# A minibinder against a DUF4031 domain-containing protein

The target is a DUF4031 domain-containing protein.

Target sequence: MTVYVDDMRMPARVGRFNARWSHLLADTDEELHAFADQLGLRRSWHQKPGTAISHYDVTDTKRELAIRLGAVPINYMGEQSRALIRRKRAELAGHSTAEPRGQGGRR

Starting binder: NNEFSNTFLKAQVFYLKKTNQYKIIVRVFRNEGGKDYLIWKVTTYSDADDKEDLDAYLFFLDFFPKRFKKSVKKLKKTLRKLFQ

Backbone model:
């Protein structure tokens, strides 16, 4: 069970607010979603599902909370981050799973 | 969602002979009132002979917002040619 948060902190405007954005990642999508729930992130904000760069975008505030809750801080594009991606790509290449899509609404 | 309105990305790649590394600098600018302001920068060093590390780096470029897709594609093409 390992969840990571990088330090990209790219400034971006969201509505009328400026924020700095980084990435929350995990060893698996299941771990990622469970941790994101603790942060109050919505599932619809999940990016790049099923890939080595599956993640949520987090503000500095959510990043700090993630670290307090046990996420491992990593440097954006640093050696630790690249090693994580290499590991996840190798795992995905040896294990291929297709998840059924949820059904649409009625009416 | 206009989180990256009026912004653009520029990248530079330098070869460092002393260490046999590529130095990759990515900058994001915001244009306001006709002037470009640097709002974000990352510098990365990648060993010139480590193709697996380059592959991981190329995946990290996909973290950039879709607005920069053309610039990211150009940078990826440049890096792939250097490691052939």
């Amino acid at each position: 069970m390992t969840v990571y948060v990088d330090d990209m902190r790219m400034p971006a405007r969201v509505g009328r607010f400026n924020a700095r954005w980084s990435h929350l990642l995990a060893d698996t999508d299941e771990e990622l979603h469970a941790f994101a729930d603790q942060l109050g992130l919505r599932r619809s904000w999940h990016q790049k599902p099923g890939t080595a760069i599956s993640h949520y975008d987090v503000t500095d505030t959510k990043r700090e909370l993630a670290i307090r809750l046990g996420a491992v801080p990593i440097n954006y594009m640093g050696e630790q981050s690249r090693a994580l991606i290499r590991r996840k790509r190798a795992e995905l290449a040896g294990h291929s799973t297709a998840e059924p899509r949820g059904q649409g609404g009625r009416r | 969602n206009n989180e990256f309105s009026n912004t653009f990305l520029k990248a530079q790649v330098f070869y460092l002979k002393k260490t046999n590394q590529y130095k990759i600098i990515v900058r994001v600018f915001r244009n306001e009132g006709g002037k470009d302001y640097l709002i974000w920068k990352v510098t990365t060093y990648s060993d010139a002979d480590d193709k697996e590390d380059l592959d991981a780096y190329l995946f990290f470029l996909d973290f950039f917002p879709k607005r920069f897709k053309k610039s990211v594609k150009k940078l990826k093409k440049t890096l792939r040619k250097l490691f052939q």

All structures and outcomes described here are predictions from a structural model, plausible but untested by experiment.

## The helix and its neighbouring strand

The first design was W40V+F63Y. On the binder's third strand, W40 hydrogen-bonded to the target's M8 backbone and lay against M8, M10, P11 and Y76; on the helix, F63 sat among target H23, L25, I53, H55 and Y76. The modelled interface deteriorated, and the binder could not be placed reliably. Losing tryptophan's broad surface or burying a hydroxyl could each be responsible.

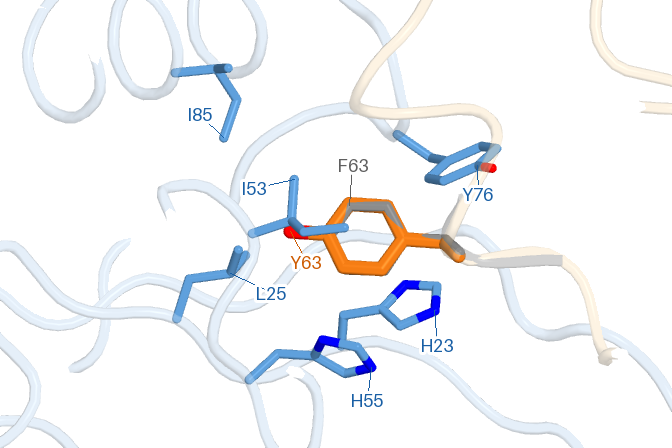
F63Y near target H23, H55 and Y76, with the old side chain gray, the new one orange and target residues blue. These views use one predicted model apiece and draw its polar contacts as dashes; the text counts only contacts that most of the models share.

D62T+F63V changed the same phenylalanine along with D62, which only grazed target K48 and I53. This left the modelled interface much as it was. T62 stayed peripheral, and valine kept the ring's partners except target L25, suggesting that position 63 did not need an aromatic residue.

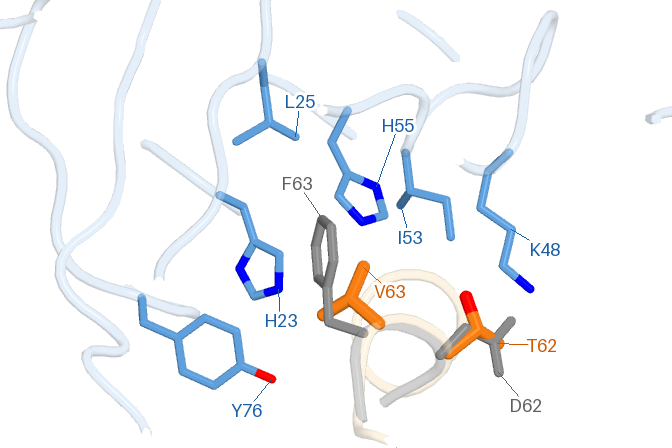
D62T+F63V beside target H23, K48, I53, H55 and Y76.

D55E, again made on the starting binder, lengthened a helix side chain that formed a salt bridge with target R89. The modelled interface improved greatly, and this design became the baseline. Glutamate kept the bridge, while binder F4 and T44 gained contacts with target P11 and M77, respectively. The extra methylene may have let the charges pair with the binder better seated.

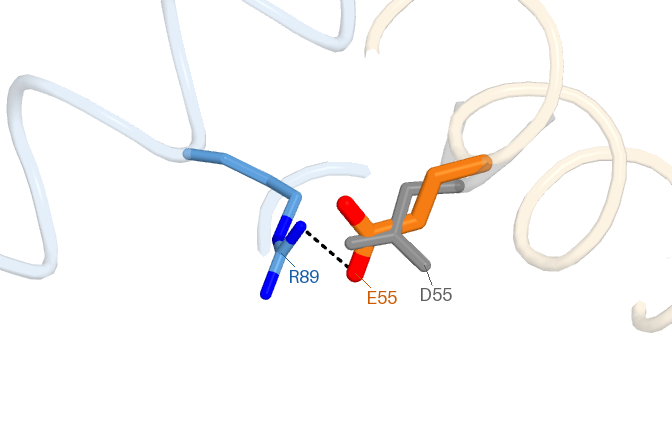
D55E beside target R89.

F59D replaced a helix ring that rested on target I53, I85 and R89. A large deterioration of the modelled interface followed. Aspartate reached the same residues and formed a salt bridge with R89, but binder E52 lost its bridge to target R86. In this background, the new charge pair apparently could not repay the lost nonpolar surface.

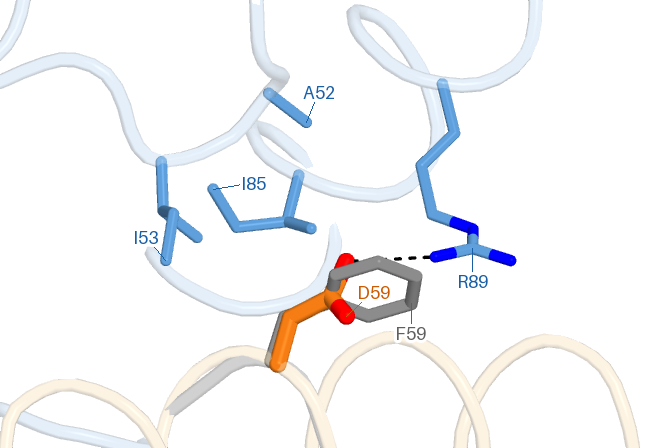
F59D among target A52, I53, I85 and R89.

In T44R+D53G, the strand threonine had touched target M77, and the helix aspartate had formed a salt bridge with target R82. The modelled interface deteriorated. R44 kept the M77 contact and hydrogen-bonded to the target's Y76 backbone, but G53 scarcely reached R82. Removing an acid and adding a base probably suited this arginine-rich surface poorly, and glycine may have loosened the helix.

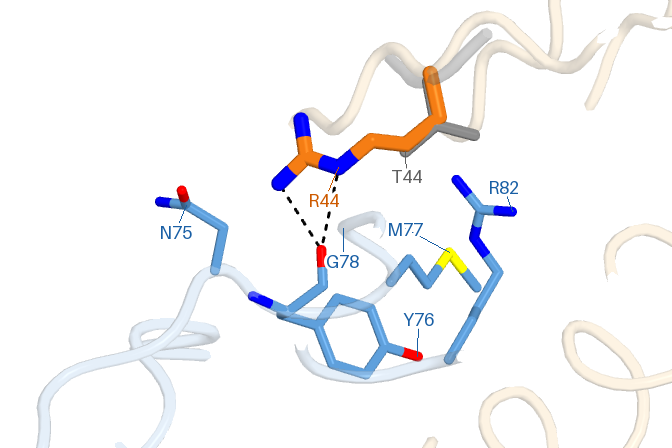
T44R near target Y76, M77 and R82.

F60L+F63L trimmed two helix rings: F60 lay against target Y76, M77, S81, R82 and I85, and F63 against target M8, H23, I53, H55 and Y76. The modelled interface improved, so both joined D55E in the baseline. L60 retained most of its packing and a backbone hydrogen bond to target Y76, L63 gained one to target H23, and binder E3 engaged target R13, V14 and W21. Smaller side chains may have allowed a closer fit, despite lost salt bridges at binder E52 and E55, though neither leucine was tested alone.

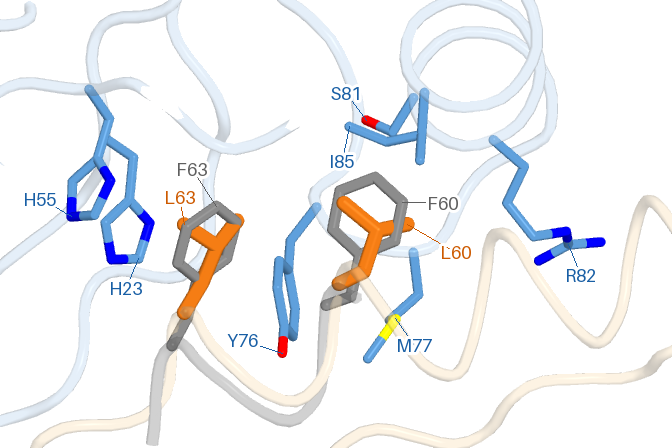
F60L+F63L against target H23, H55, Y76, M77 and I85.

## The loops and the hydrophobic centre

F4I+D50S altered two loop residues, F4 lying on target M10 and A12, and D50 pairing with target R86. The modelled interface held level, and the baseline stayed. Neither new residue kept a steady contact, but binder E55 regained its bridge to target R89 and binder Y57 hydrogen-bonded to target R82, perhaps in compensation.

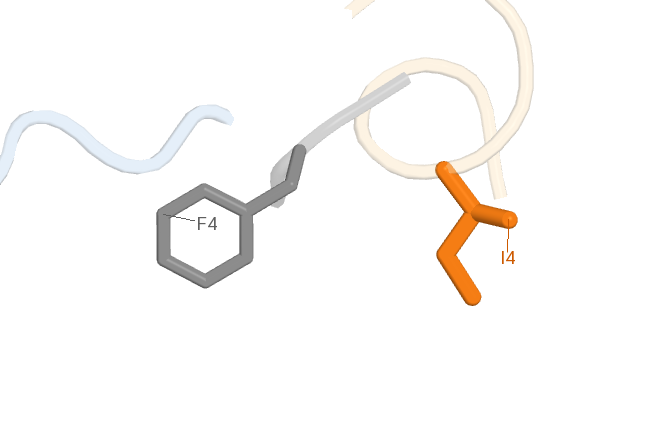
F4I, with the old binder laid onto the new pose and no target residue close enough to draw.

Next came E3A+L63I. E3 touched target R13 and V14 and hydrogen-bonded to W21 and the R13 backbone, while L63 nestled against target H23, H55 and Y76. Together they made the modelled interface deteriorate. A3 kept only the backbone bond; I63 kept its packing, but the backbone bonds from binder positions 60 and 63 disappeared. Branching near the backbone may have fitted less well than leucine, although valine had been tolerated in place of phenylalanine and alanine may share the blame.

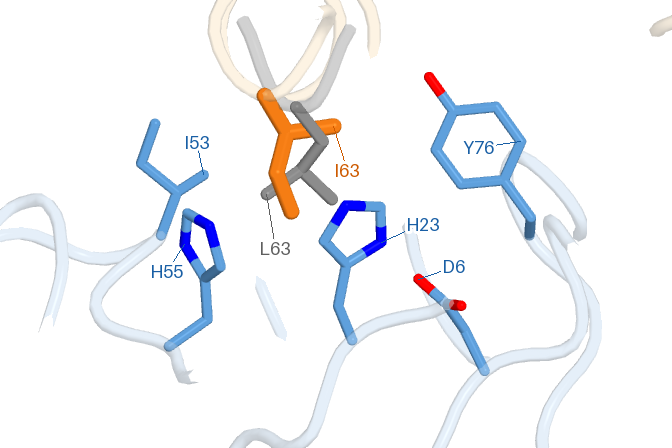
L63I among target H23, I53, H55 and Y76.

V28L+L63K enlarged a second-strand valine touching target M10 and put a charge where leucine met target H23, H55 and Y76. The modelled interface deteriorated sharply. L28 added target P11 and K63 formed a salt bridge with target D6, while binder E3 lost its hydrogen bonds. Stripping water from lysine plausibly cost more than the bridge returned, though crowding by L28 cannot be excluded.

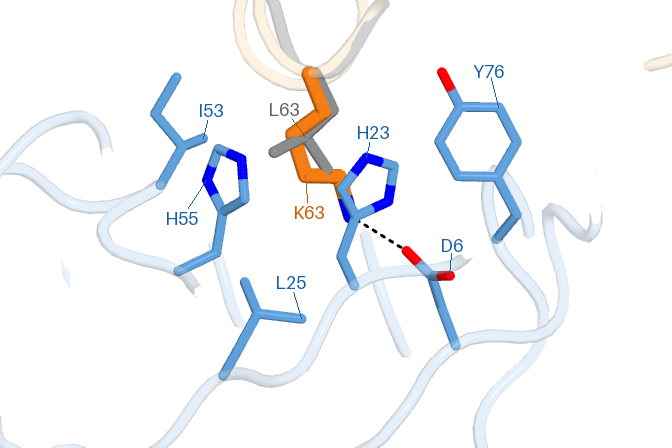
L63K near target D6, H23, I53 and Y76.

With D50Q+F64W, the loop residues replaced were the acid paired with target R86 and a ring lying on target M8, M10 and Y76. Here the modelled interface deteriorated. Q50 made no lasting contact, and W64 stayed on the methionines while hydrogen-bonding to Y76. Binder P65 lost touch with target M10, so the larger ring may have displaced its neighbour; the missing salt bridge could also have mattered.

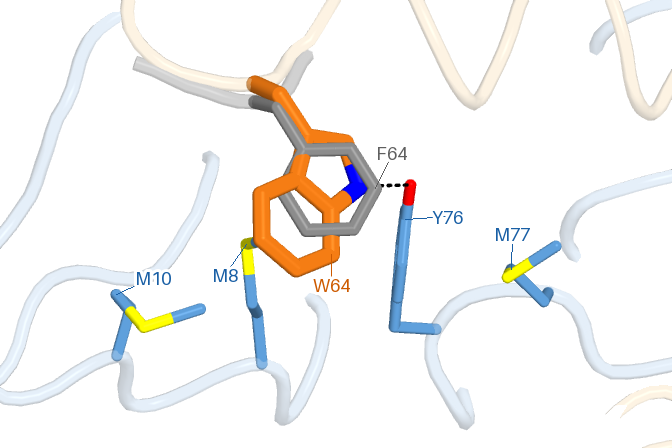
F64W beside target M8, M10, Y76 and M77.

E3L+L60H exchanged the glutamate at target R13, V14 and W21, and the leucine against target M77, S81, R82 and I85. The deterioration in the modelled interface was large. L3 touched only R13, whereas H60 kept leucine's partners and added a hydrogen bond to S81. Since phenylalanine had fitted here, histidine's polarity seems a likelier problem than its size, but its effect cannot be separated from that of E3L.

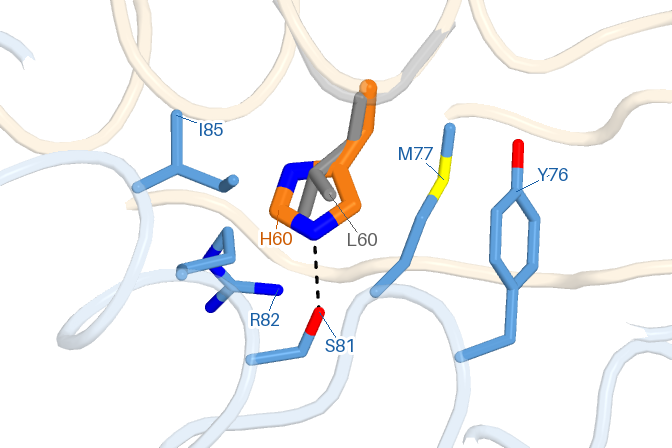
L60H among target Y76, M77, S81, R82 and I85.

## The second strand and the edge near target R13

R30W+E52Q replaced a strand arginine lying against the like-charged target R13 and a helix glutamate touching target R86. The modelled interface showed no real change, and neither substitution was kept. W30 found no steady partner and Q52 only brushed R86. Any relief from repulsion may have been offset by the contacts that binder E3 lost.

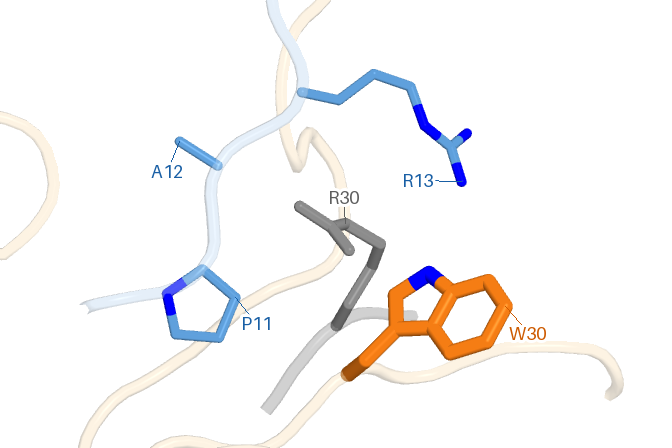
R30W near target P11, A12 and R13.

Q21E added a charge at a second-strand position with no persistent target contact. It made little difference to the modelled interface and was not carried forward. Glutamate likewise stayed clear of the target, which probably explains the indifference.

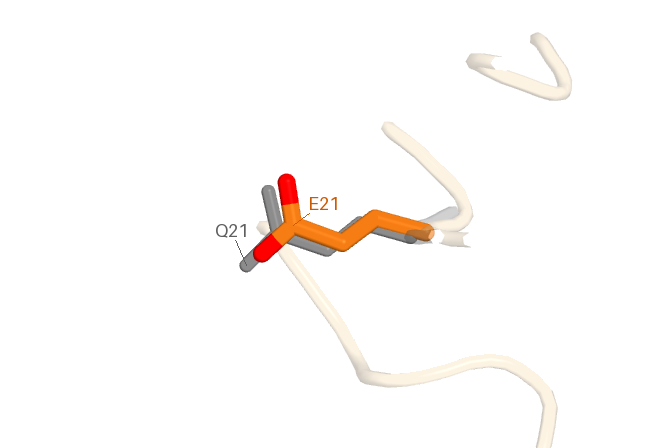
Q21E, with no target residue close enough to draw.

R30P+F64W changed the arginine beside target R13 and the phenylalanine on target M8, M10 and Y76. The modelled interface deteriorated severely. W64 behaved as before, P30 had no stable contact, and binder E3 came away from target R13 and V14. Proline lacks the amide hydrogen used in strand pairing, so a distorted sheet might explain why this fared worse than the earlier F64W design.

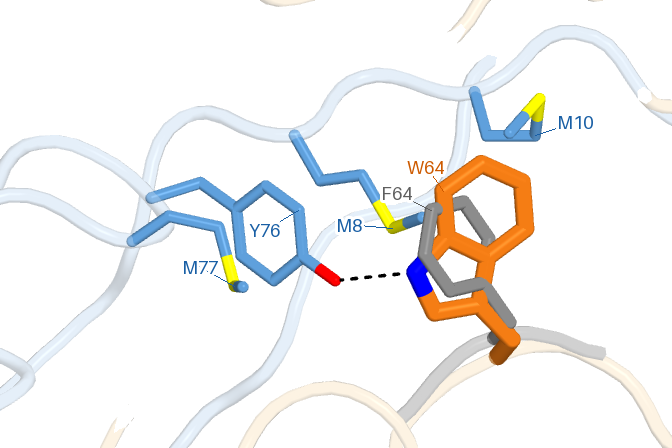
F64W with target M8, M10, Y76 and M77.

E3Q neutralised the loop residue that contacted target R13, V14 and W21. The modelled interface was essentially unchanged, so the baseline kept glutamate. Glutamine preserved the hydrogen bonds and also leaned on W21, implying that the charge mattered little.

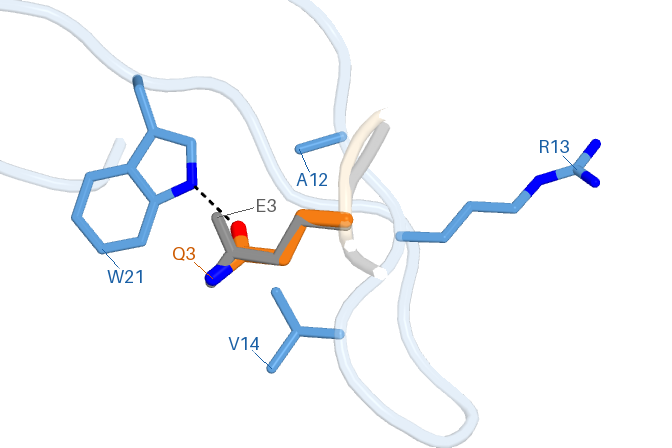
E3Q beside target A12, R13, V14 and W21.

## The face opposite the target's helix

S46L+F59D combined changes to a third-strand serine without a steady contact and the helix ring on target A52, I53, I85 and R89. The modelled interface improved, and both were kept. L46 reached target R82, D59 touched target I85, and both D59 and E55 formed salt bridges with target R89. F59D alone had been very damaging on an earlier baseline, so the reversal could reflect L46, the leucines now at 60 and 63, or both.

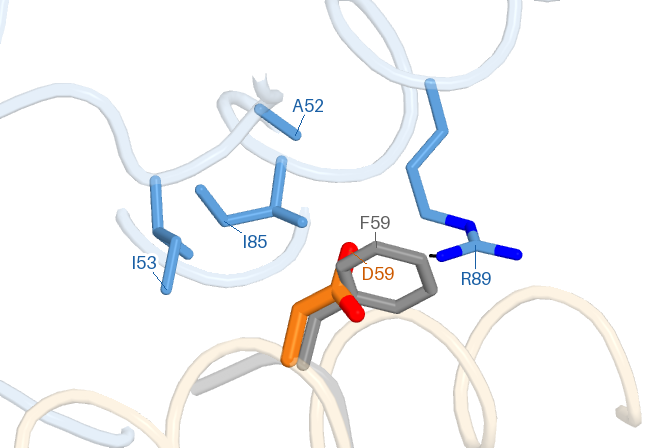
F59D beside target A52, I53, I85 and R89.

## The whole interface

The best design carried S46L+D55E+F59D+F60L+F63L. Its modelled interface was confidently predicted and greatly improved over the start.

Final binder: NNEFSNTFLKAQVFYLKKTNQYKIIVRVFRNEGGKDYLIWKVTTYLDADDKEDLEAYLDLLDLFPKRFKKSVKKLKKTLRKLFQ

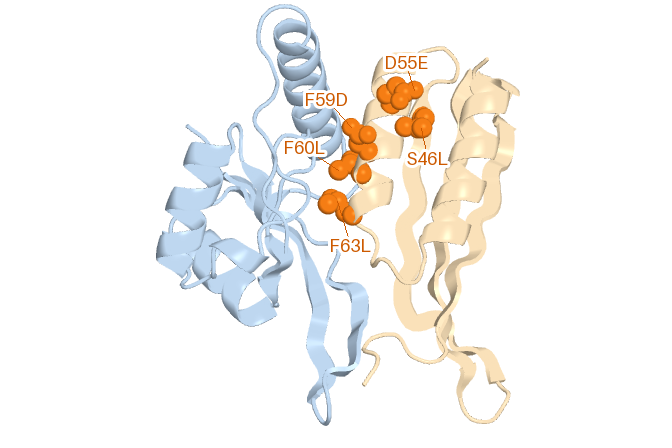
The final complex, with the target pale blue, the binder pale orange and side chains that differ from the start as orange spheres.

The predictions favor a nonpolar centre on the binder: leucine at 60 against target M77 and I85, leucine at 63 against target H23, H55 and Y76, and W40 and F64 over target M8, M10 and Y76. Beside it, they favor acids facing the target's arginines, with D53 at target R82 and R86 and with E55, the clearest single gain, at target R89. Aspartate at 59 was favored only alongside leucines at 46, 60 and 63. At the edge, either glutamate or glutamine at binder position 3 supplied the hydrogen bond to target W21.

The predictions argue against polar or charged residues at binder positions 60 and 63, shrinking W40, enlarging F64, glycine in the helix and proline in the second strand, although each warning rests on paired substitutions. A new salt bridge or hydrogen bond in the centre was no guarantee of a better modelled interface.